# Nanobody substitutions against a Micrarchaeota lipoate–protein ligase

The target was lipoate–protein ligase from unclassified Candidatus Micrarchaeota.

Target sequence: MRDGRNIYKAQKLIKVKVKYDDRIREIEINGDFFLHPEESIADLERMLVGVETNKEKIRQKVKEFLSSGVEAFGFDAETMSEAIIGAIKVD

Starting nanobody, numbered sequentially along the chain: QLQLVESGGGLVQAGGSLRLSCTASGSAESMGWFRQGPGKEREFVASINWYGGSTYYVDSVKGRFTISRDNAKNTLYLQMNSLKSEDTAVYYCAAVSESGGRYHYHWGKGTRVTVSS

This is the structural model for those sequences.
Amino acid sequence: MRDGRNIYKAQKLIKVKVKYDDRIREIEINGDFFLHPEESIADLERMLVGVETNKEKIRQKVKEFLSSGVEAFGFDAETMSEAIIGAIKVD
Amino acid sequence: QLQLVESGGGLVQAGGSLRLSCTASGSAESMGWFRQGPGKEREFVASINWYGGSTYYVDSVKGRFTISRDNAKNTLYLQMNSLKSEDTAVYYCAAVSESGGRYHYHWGKGTRVTVSS
Repeated sequence: MRDGRNIYKAQKLIKVKVKYDDRIREIEINGDFFLHPEESIADLERMLVGVETNKEKIRQKVKEFLSSGVEAFGFDAETMSEAIIGAIKVD
Repeated sequence: QLQLVESGGGLVQAGGSLRLSCTASGSAESMGWFRQGPGKEREFVASINWYGGSTYYVDSVKGRFTISRDNAKNTLYLQMNSLKSEDTAVYYCAAVSESGGRYHYHWGKGTRVTVSS
């Protein structure tokens, strides 16, 4: 199991901490983007647990989250998935 | 806990103007406005960053709406000009604050704007 971190500049900052192997095992996402309800970031974090460490798989999961009726500004599925995959680089 | 209170909503004829205010109980890293029209999901309208004052607008309001702030009063404004019926919505103030290296999200209860034709 590996640890990863990233700070990514979309329209807003996205900070990611992740524990992973071939799949995301734990993830924390924070940043100065707008999100309502604010607790919905925990839903995204939960939805990402068990997802393969693959950009497209991650992007699709974020897309599902953004389609769930949450209100967000400062990232989209592309920029959030870039932020997350940037924390999962293989040495 | 950061508190946000909106005011300035009301009934206005198309082509008219309104100015919304949002008073915050403390400082924020950035603030913005969202709106929810009848039968629609809440959508982004405009935001302004604390430092530098960079502003962002949804395309449908560019040139008509102006976001601004008074940092001394912890107050956010939205000047809405050339109002259209599609601008009818509950307008929500939003803020992002930073504490202990973490960002926290805050929302007001909203203020209703009705644009009559």

Nothing was measured in a lab: every structure and outcome here came from computational prediction.

## 1. A94R

The first design put arginine in place of A94, at the base of the binder's CDR3 loop. The starting nanobody had no reliable pose, so alanine's contacts were unknown. After A94R, the binder showed a predicted loss in affinity. Its placement stayed uncertain, and the start remained the working design.

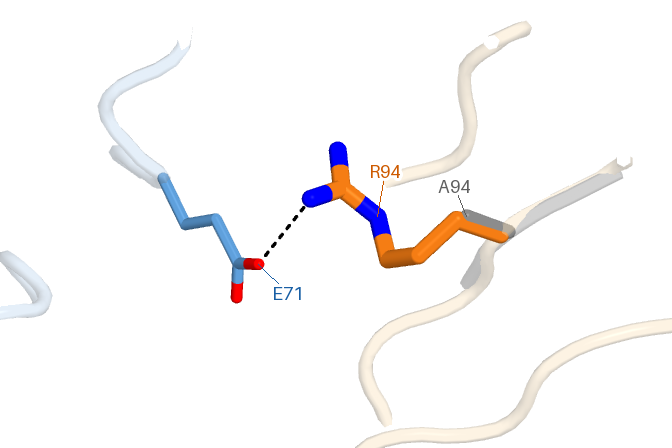
A94R near target E71, with the old binder laid onto the new pose (old side chain gray, new one orange, target residues blue). Each close-up shows one of several predicted models, with close polar atoms joined by dashes; a bond that most other predictions lack is treated as absent in the text.

## 2. Y103R

Y103, in CDR3 and without assignable partners, became arginine. With Y103R, the modelled association seemed to deteriorate. No dependable pose emerged to explain why, and tyrosine stayed.

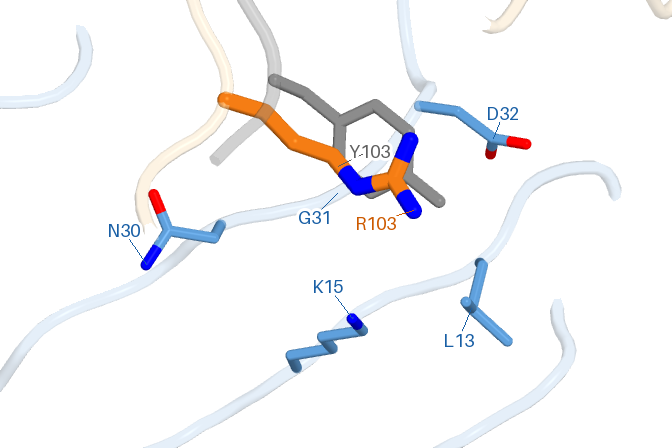
Y103R beside target L13, K15, N30, G31 and D32.

## 3. M31Y

In CDR1, M31, whose contacts were also unknown, became an aromatic tyrosine. The variant was expected to bind less avidly than the working design. Its docking was too uncertain to interpret, and it was dropped.

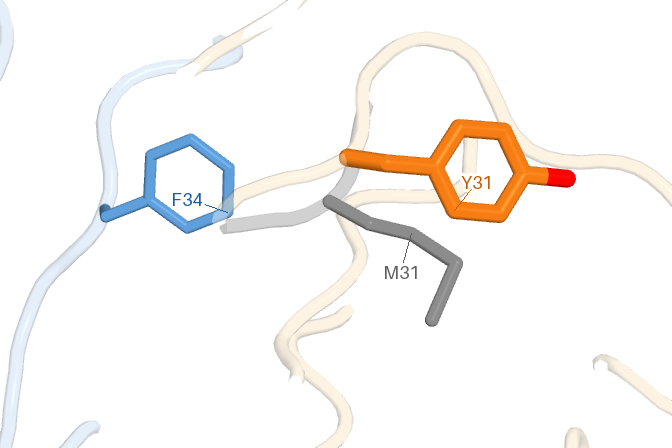
M31Y with target F34.

## 4. G32E

G32, at the end of CDR1, had no established contacts and was changed to glutamate. The computed affinity fell relative to the working design. The binder still lacked a settled pose, and glycine was kept.

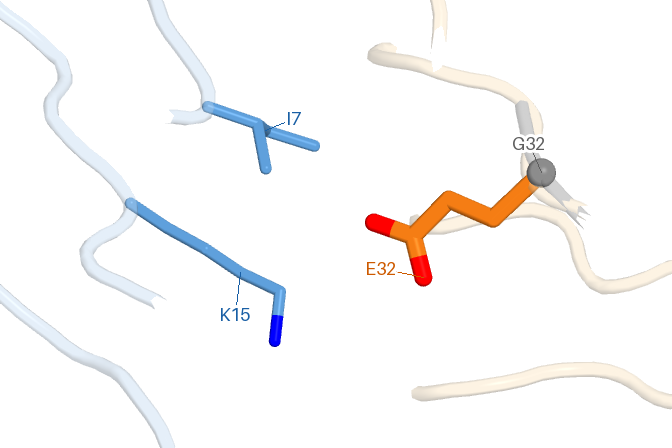
G32E near target I7 and K15, with the old binder overlaid on the new pose.

## 5. N49W

N49 in CDR2, with no known partner, became a bulky tryptophan. With N49W, the predicted association appeared to weaken. There were no trustworthy contacts to suggest a cause, and the substitution was discarded.

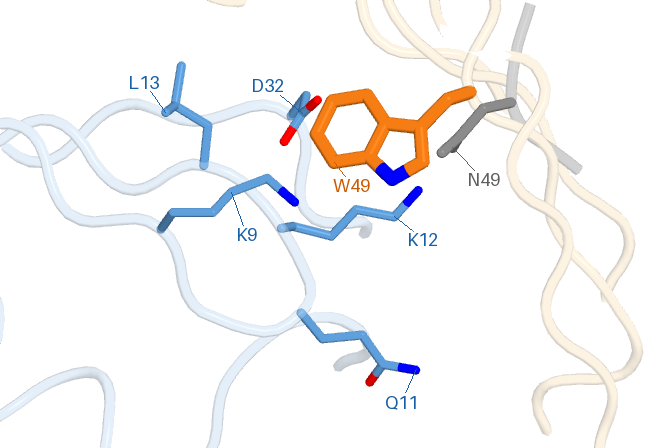
N49W among target K9, Q11, K12, L13 and D32.

## 6. G32Y

This design placed tyrosine at G32, whose interface role was still undefined. The variant was predicted to bind less avidly than the working design and was set aside. The complex remained unresolved.

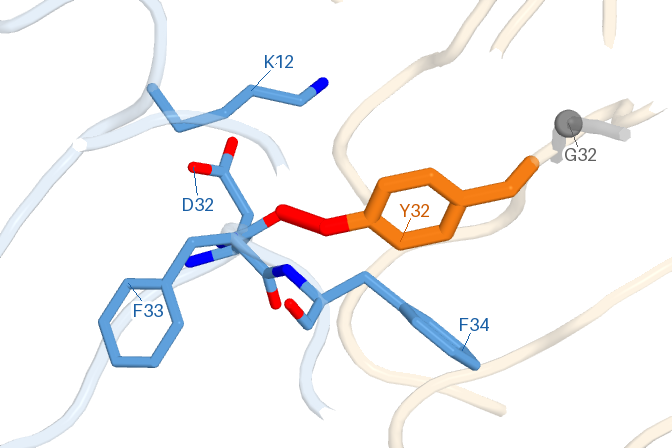
G32Y beside target K12, D32, F33 and F34.

## 7. S30Y

S30 in CDR1, also without defined contacts, became tyrosine, moving its hydroxyl onto a large ring. After S30Y, the binder lost predicted affinity relative to the working design. No convincing binding mode appeared, and serine stayed.

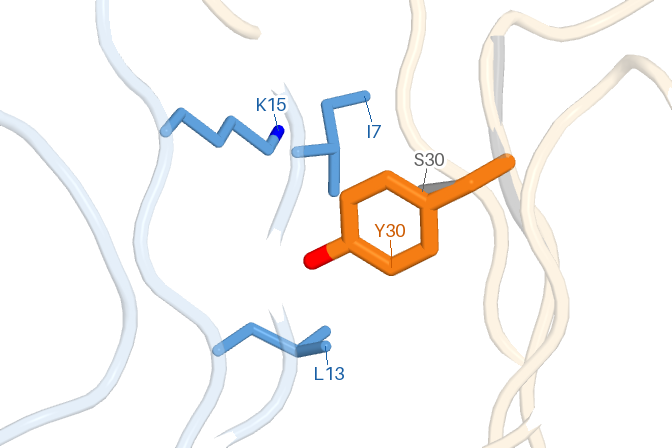
S30Y near target I7, L13 and K15, with the old binder superposed on the new pose.

## 8. G32A

Alanine added just a methyl group to G32, which still had no assignable partners. The modelled association seemed to worsen, so the start remained the working design. Contacts could not explain this, though the position may need glycine's small size or backbone freedom.

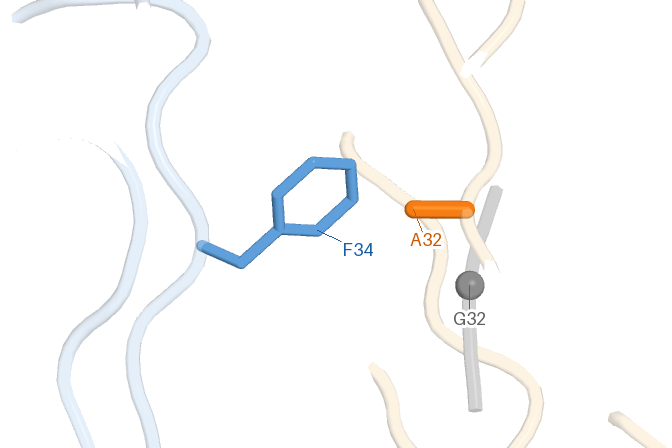
G32A with target F34.

## 9. Y103D

Y103 in CDR3, its contacts unknown, became a short, acidic aspartate. The variant was predicted to bind far more avidly than the working design and took its place.

The binder now had a well-defined pose. D103 rested against target N30 and hydrogen-bonded to it through its own backbone, while its side chain bonded to the backbone of target G31. A compact hydrogen-bond acceptor probably suited this target strand in a way that tyrosine and arginine did not, helping to hold CDR3 in register.

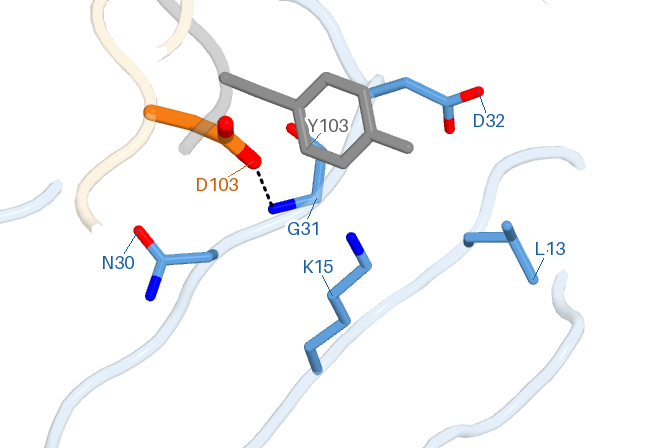
Y103D beside target L13, K15, N30, G31 and D32.

## 10. S47W

S47, at the start of CDR2, hydrogen-bonded to target K12 and lay against target F34. After its replacement by tryptophan, the binder showed a large predicted loss in affinity relative to the working design. The defined pose disappeared. Tryptophan lacks serine's hydroxyl and probably crowded the site, and serine was retained.

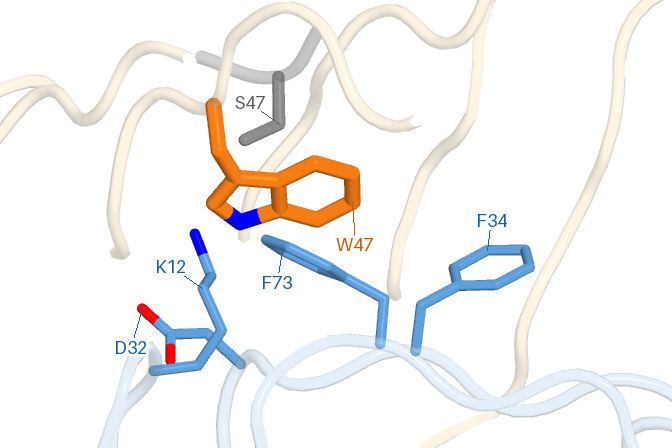
S47W among target K12, D32, F34 and F73.

## 11. V96I

V96 in CDR3 sat against target D32 and F34, and isoleucine lengthened it by one carbon. With V96I, the computed association seemed to deteriorate sharply. The binder could no longer be placed reliably, suggesting a snug fit with little spare room. Valine stayed.

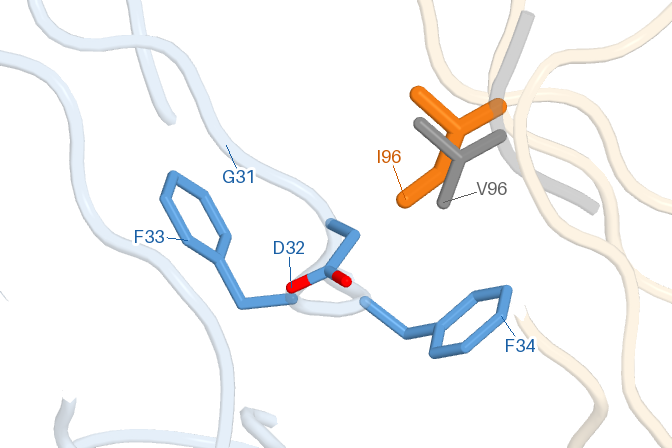
V96I beside target G31, D32, F33 and F34.

## 12. R102T

Threonine replaced R102 in CDR3. The arginine had leaned on target E28, formed salt bridges with target E28 and E45, and hydrogen-bonded to the target's N30 and I29 backbone. The variant was expected to bind far less avidly than the working design and was dropped. No credible pose remained, probably because a short, neutral side chain could not bridge the acidic groups on the target's strand and helix.

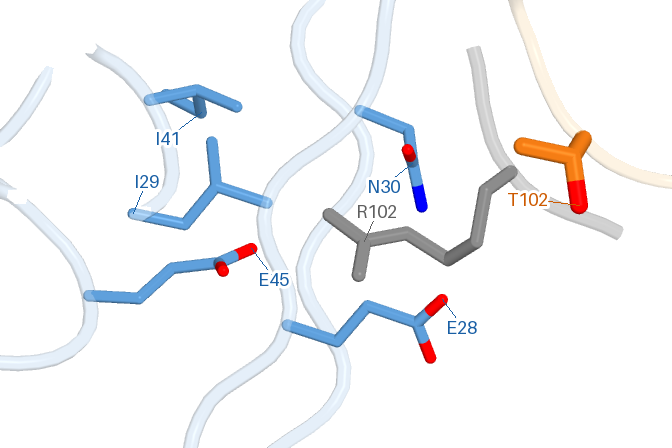
R102T with target E28, I29, N30, I41 and E45.

## 13. Y56E

Y56, on the strand leaving CDR2, only grazed target Q11 and was changed to glutamate. After Y56E, the binder showed a large gain in predicted affinity, and the working design now carried Y56E and Y103D.

E56 formed a salt bridge with target K12. Elsewhere, binder R102 settled against target N30, and binder W107 gained contact with target F73 as binder F44 lost it. The likely benefit was trading a nearly idle ring for a charge that complemented the lysine, though the packing shifts may have contributed.

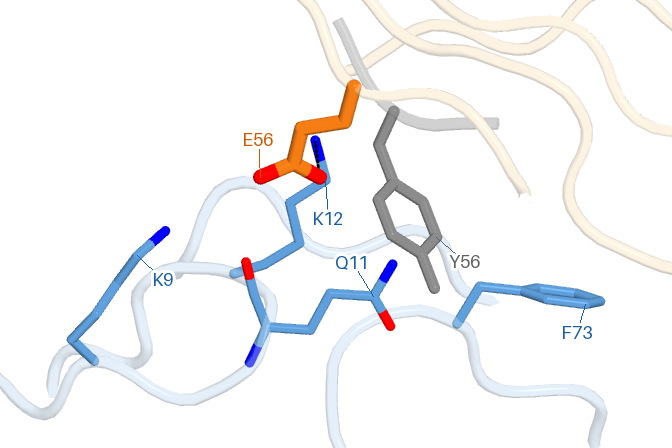
Y56E with target K9, Q11, K12 and F73.

## 14. D103L

D103, hydrogen-bonded to target N30 and G31, became leucine, which is similarly shaped but nonpolar. With D103L, the modelled association seemed to weaken greatly, and aspartate was kept. The pose became uncertain. Leucine's side chain cannot accept a hydrogen bond, which suggested that polarity mattered here as well as size.

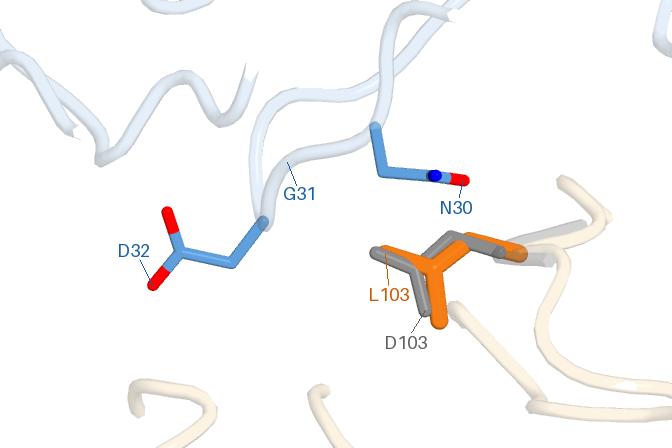
D103L beside target N30, G31 and D32.

## 15. G32L

In the working design, G32 made only glancing contact with target F34. Leucine put a hydrophobic side chain there. The variant was predicted to bind far less avidly and was rejected. It had no dependable pose. Together with the glutamate, tyrosine and alanine results, this suggested that glycine left room for the target's ring or preserved the local fold.

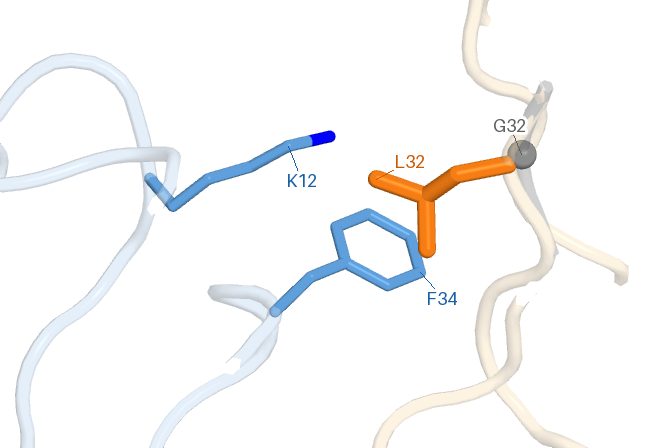
G32L near target K12 and F34, with the variant laid onto the earlier design's pose.

## 16. E56H

E56, the salt-bridge partner of target K12, became histidine. The computed affinity dropped steeply relative to the working design, so glutamate stayed. H56 made no consistent target contact, and a new salt bridge between binder D103 and target K15 did not compensate. Like tyrosine, a mostly neutral histidine presumably offered the lysine too little attraction.

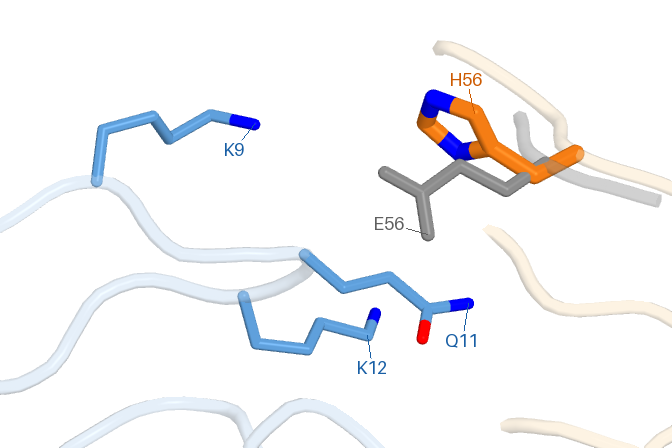
E56H near target K9, Q11 and K12.

## 17. S30T

S30 brushed target D32 and F34, and threonine added a methyl group while keeping the hydroxyl. With S30T, the predicted association seemed to improve, and the substitution joined the working design. T30 packed against target F34. The methyl probably filled a small gap, whereas tyrosine may have been too large, although it was tested before the binder had a defined pose.

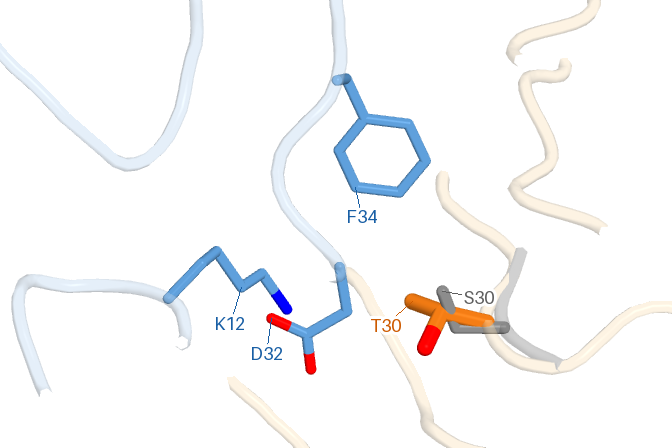
S30T beside target K12, D32 and F34.

## 18. G101S

G101 in CDR3, lightly touching target E28 and N30, became serine. The variant was expected to bind far less avidly than the working design and was not kept. S101 only skimmed target N30, and neighboring binder R102 lost its salt bridge with target E28. Glycine may have allowed a loop shape that aimed the arginine at that partner.

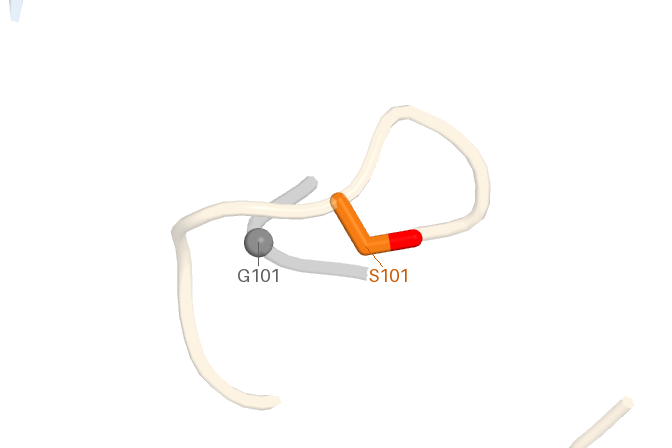
G101S, with no target residue close enough to be drawn.

## 19. Y105L

Leucine replaced Y105 in CDR3, which had nestled against target F33, L35 and I41 and hydrogen-bonded to the backbone of target G31. After Y105L, the binder showed a large predicted loss in affinity, leaving the working design unchanged. The variant had no reliable placement. Leucine kept some hydrophobic character, but probably could not stand in for both the ring and its hydroxyl.

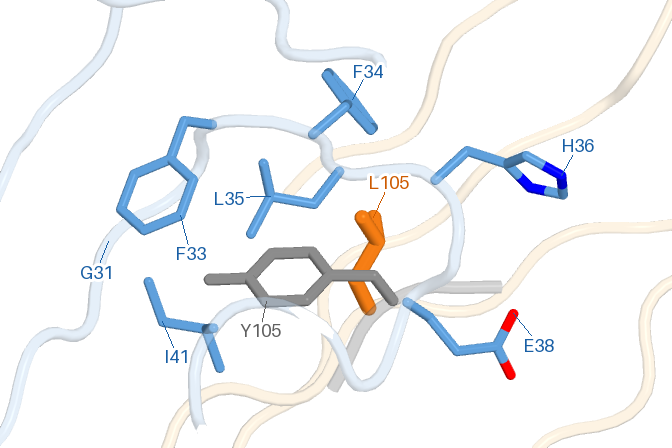
Y105L among target residues including G31, F33, L35 and I41.

## What the predictions favored

The best design combined S30T, Y56E and Y103D. It had a confidently modelled interface and was predicted to bind far better than the start.

Final sequence: QLQLVESGGGLVQAGGSLRLSCTASGSAETMGWFRQGPGKEREFVASINWYGGSTEYVDSVKGRFTISRDNAKNTLYLQMNSLKSEDTAVYYCAAVSESGGRDHYHWGKGTRVTVSS

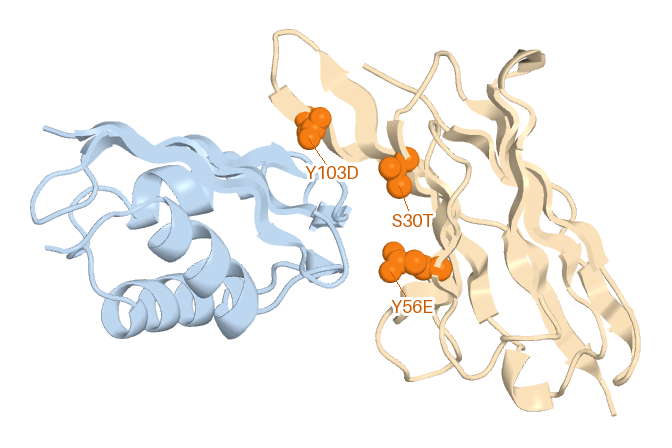
The final complex, with the target pale blue, the binder pale orange and the side chains that differ from the start as orange spheres.

Along the target strand from E28 to G31, the predictions favored specific polar chemistry in CDR3: a long, positive R102 reaching target E28 and E45, a short acceptor at D103, and Y105 with both ring and hydroxyl. Near target K12, they favored a negative charge at binder position 56 and a small hydroxyl at 47.

Target F34 was surrounded by binder T30, S47, A94 and V96, all compact, along with the binder's own F34. Binder W107 covered target F34, L35, H36, E38 and F73, and binder R42 paired with target E71, though neither binder residue was varied.

The predictions argued against bulky side chains around target F34, where even valine to isoleucine was costly and only the small step to T30 helped. They also favored keeping binder G32 and G101 as glycines and preserving the charges on E56, R102 and D103.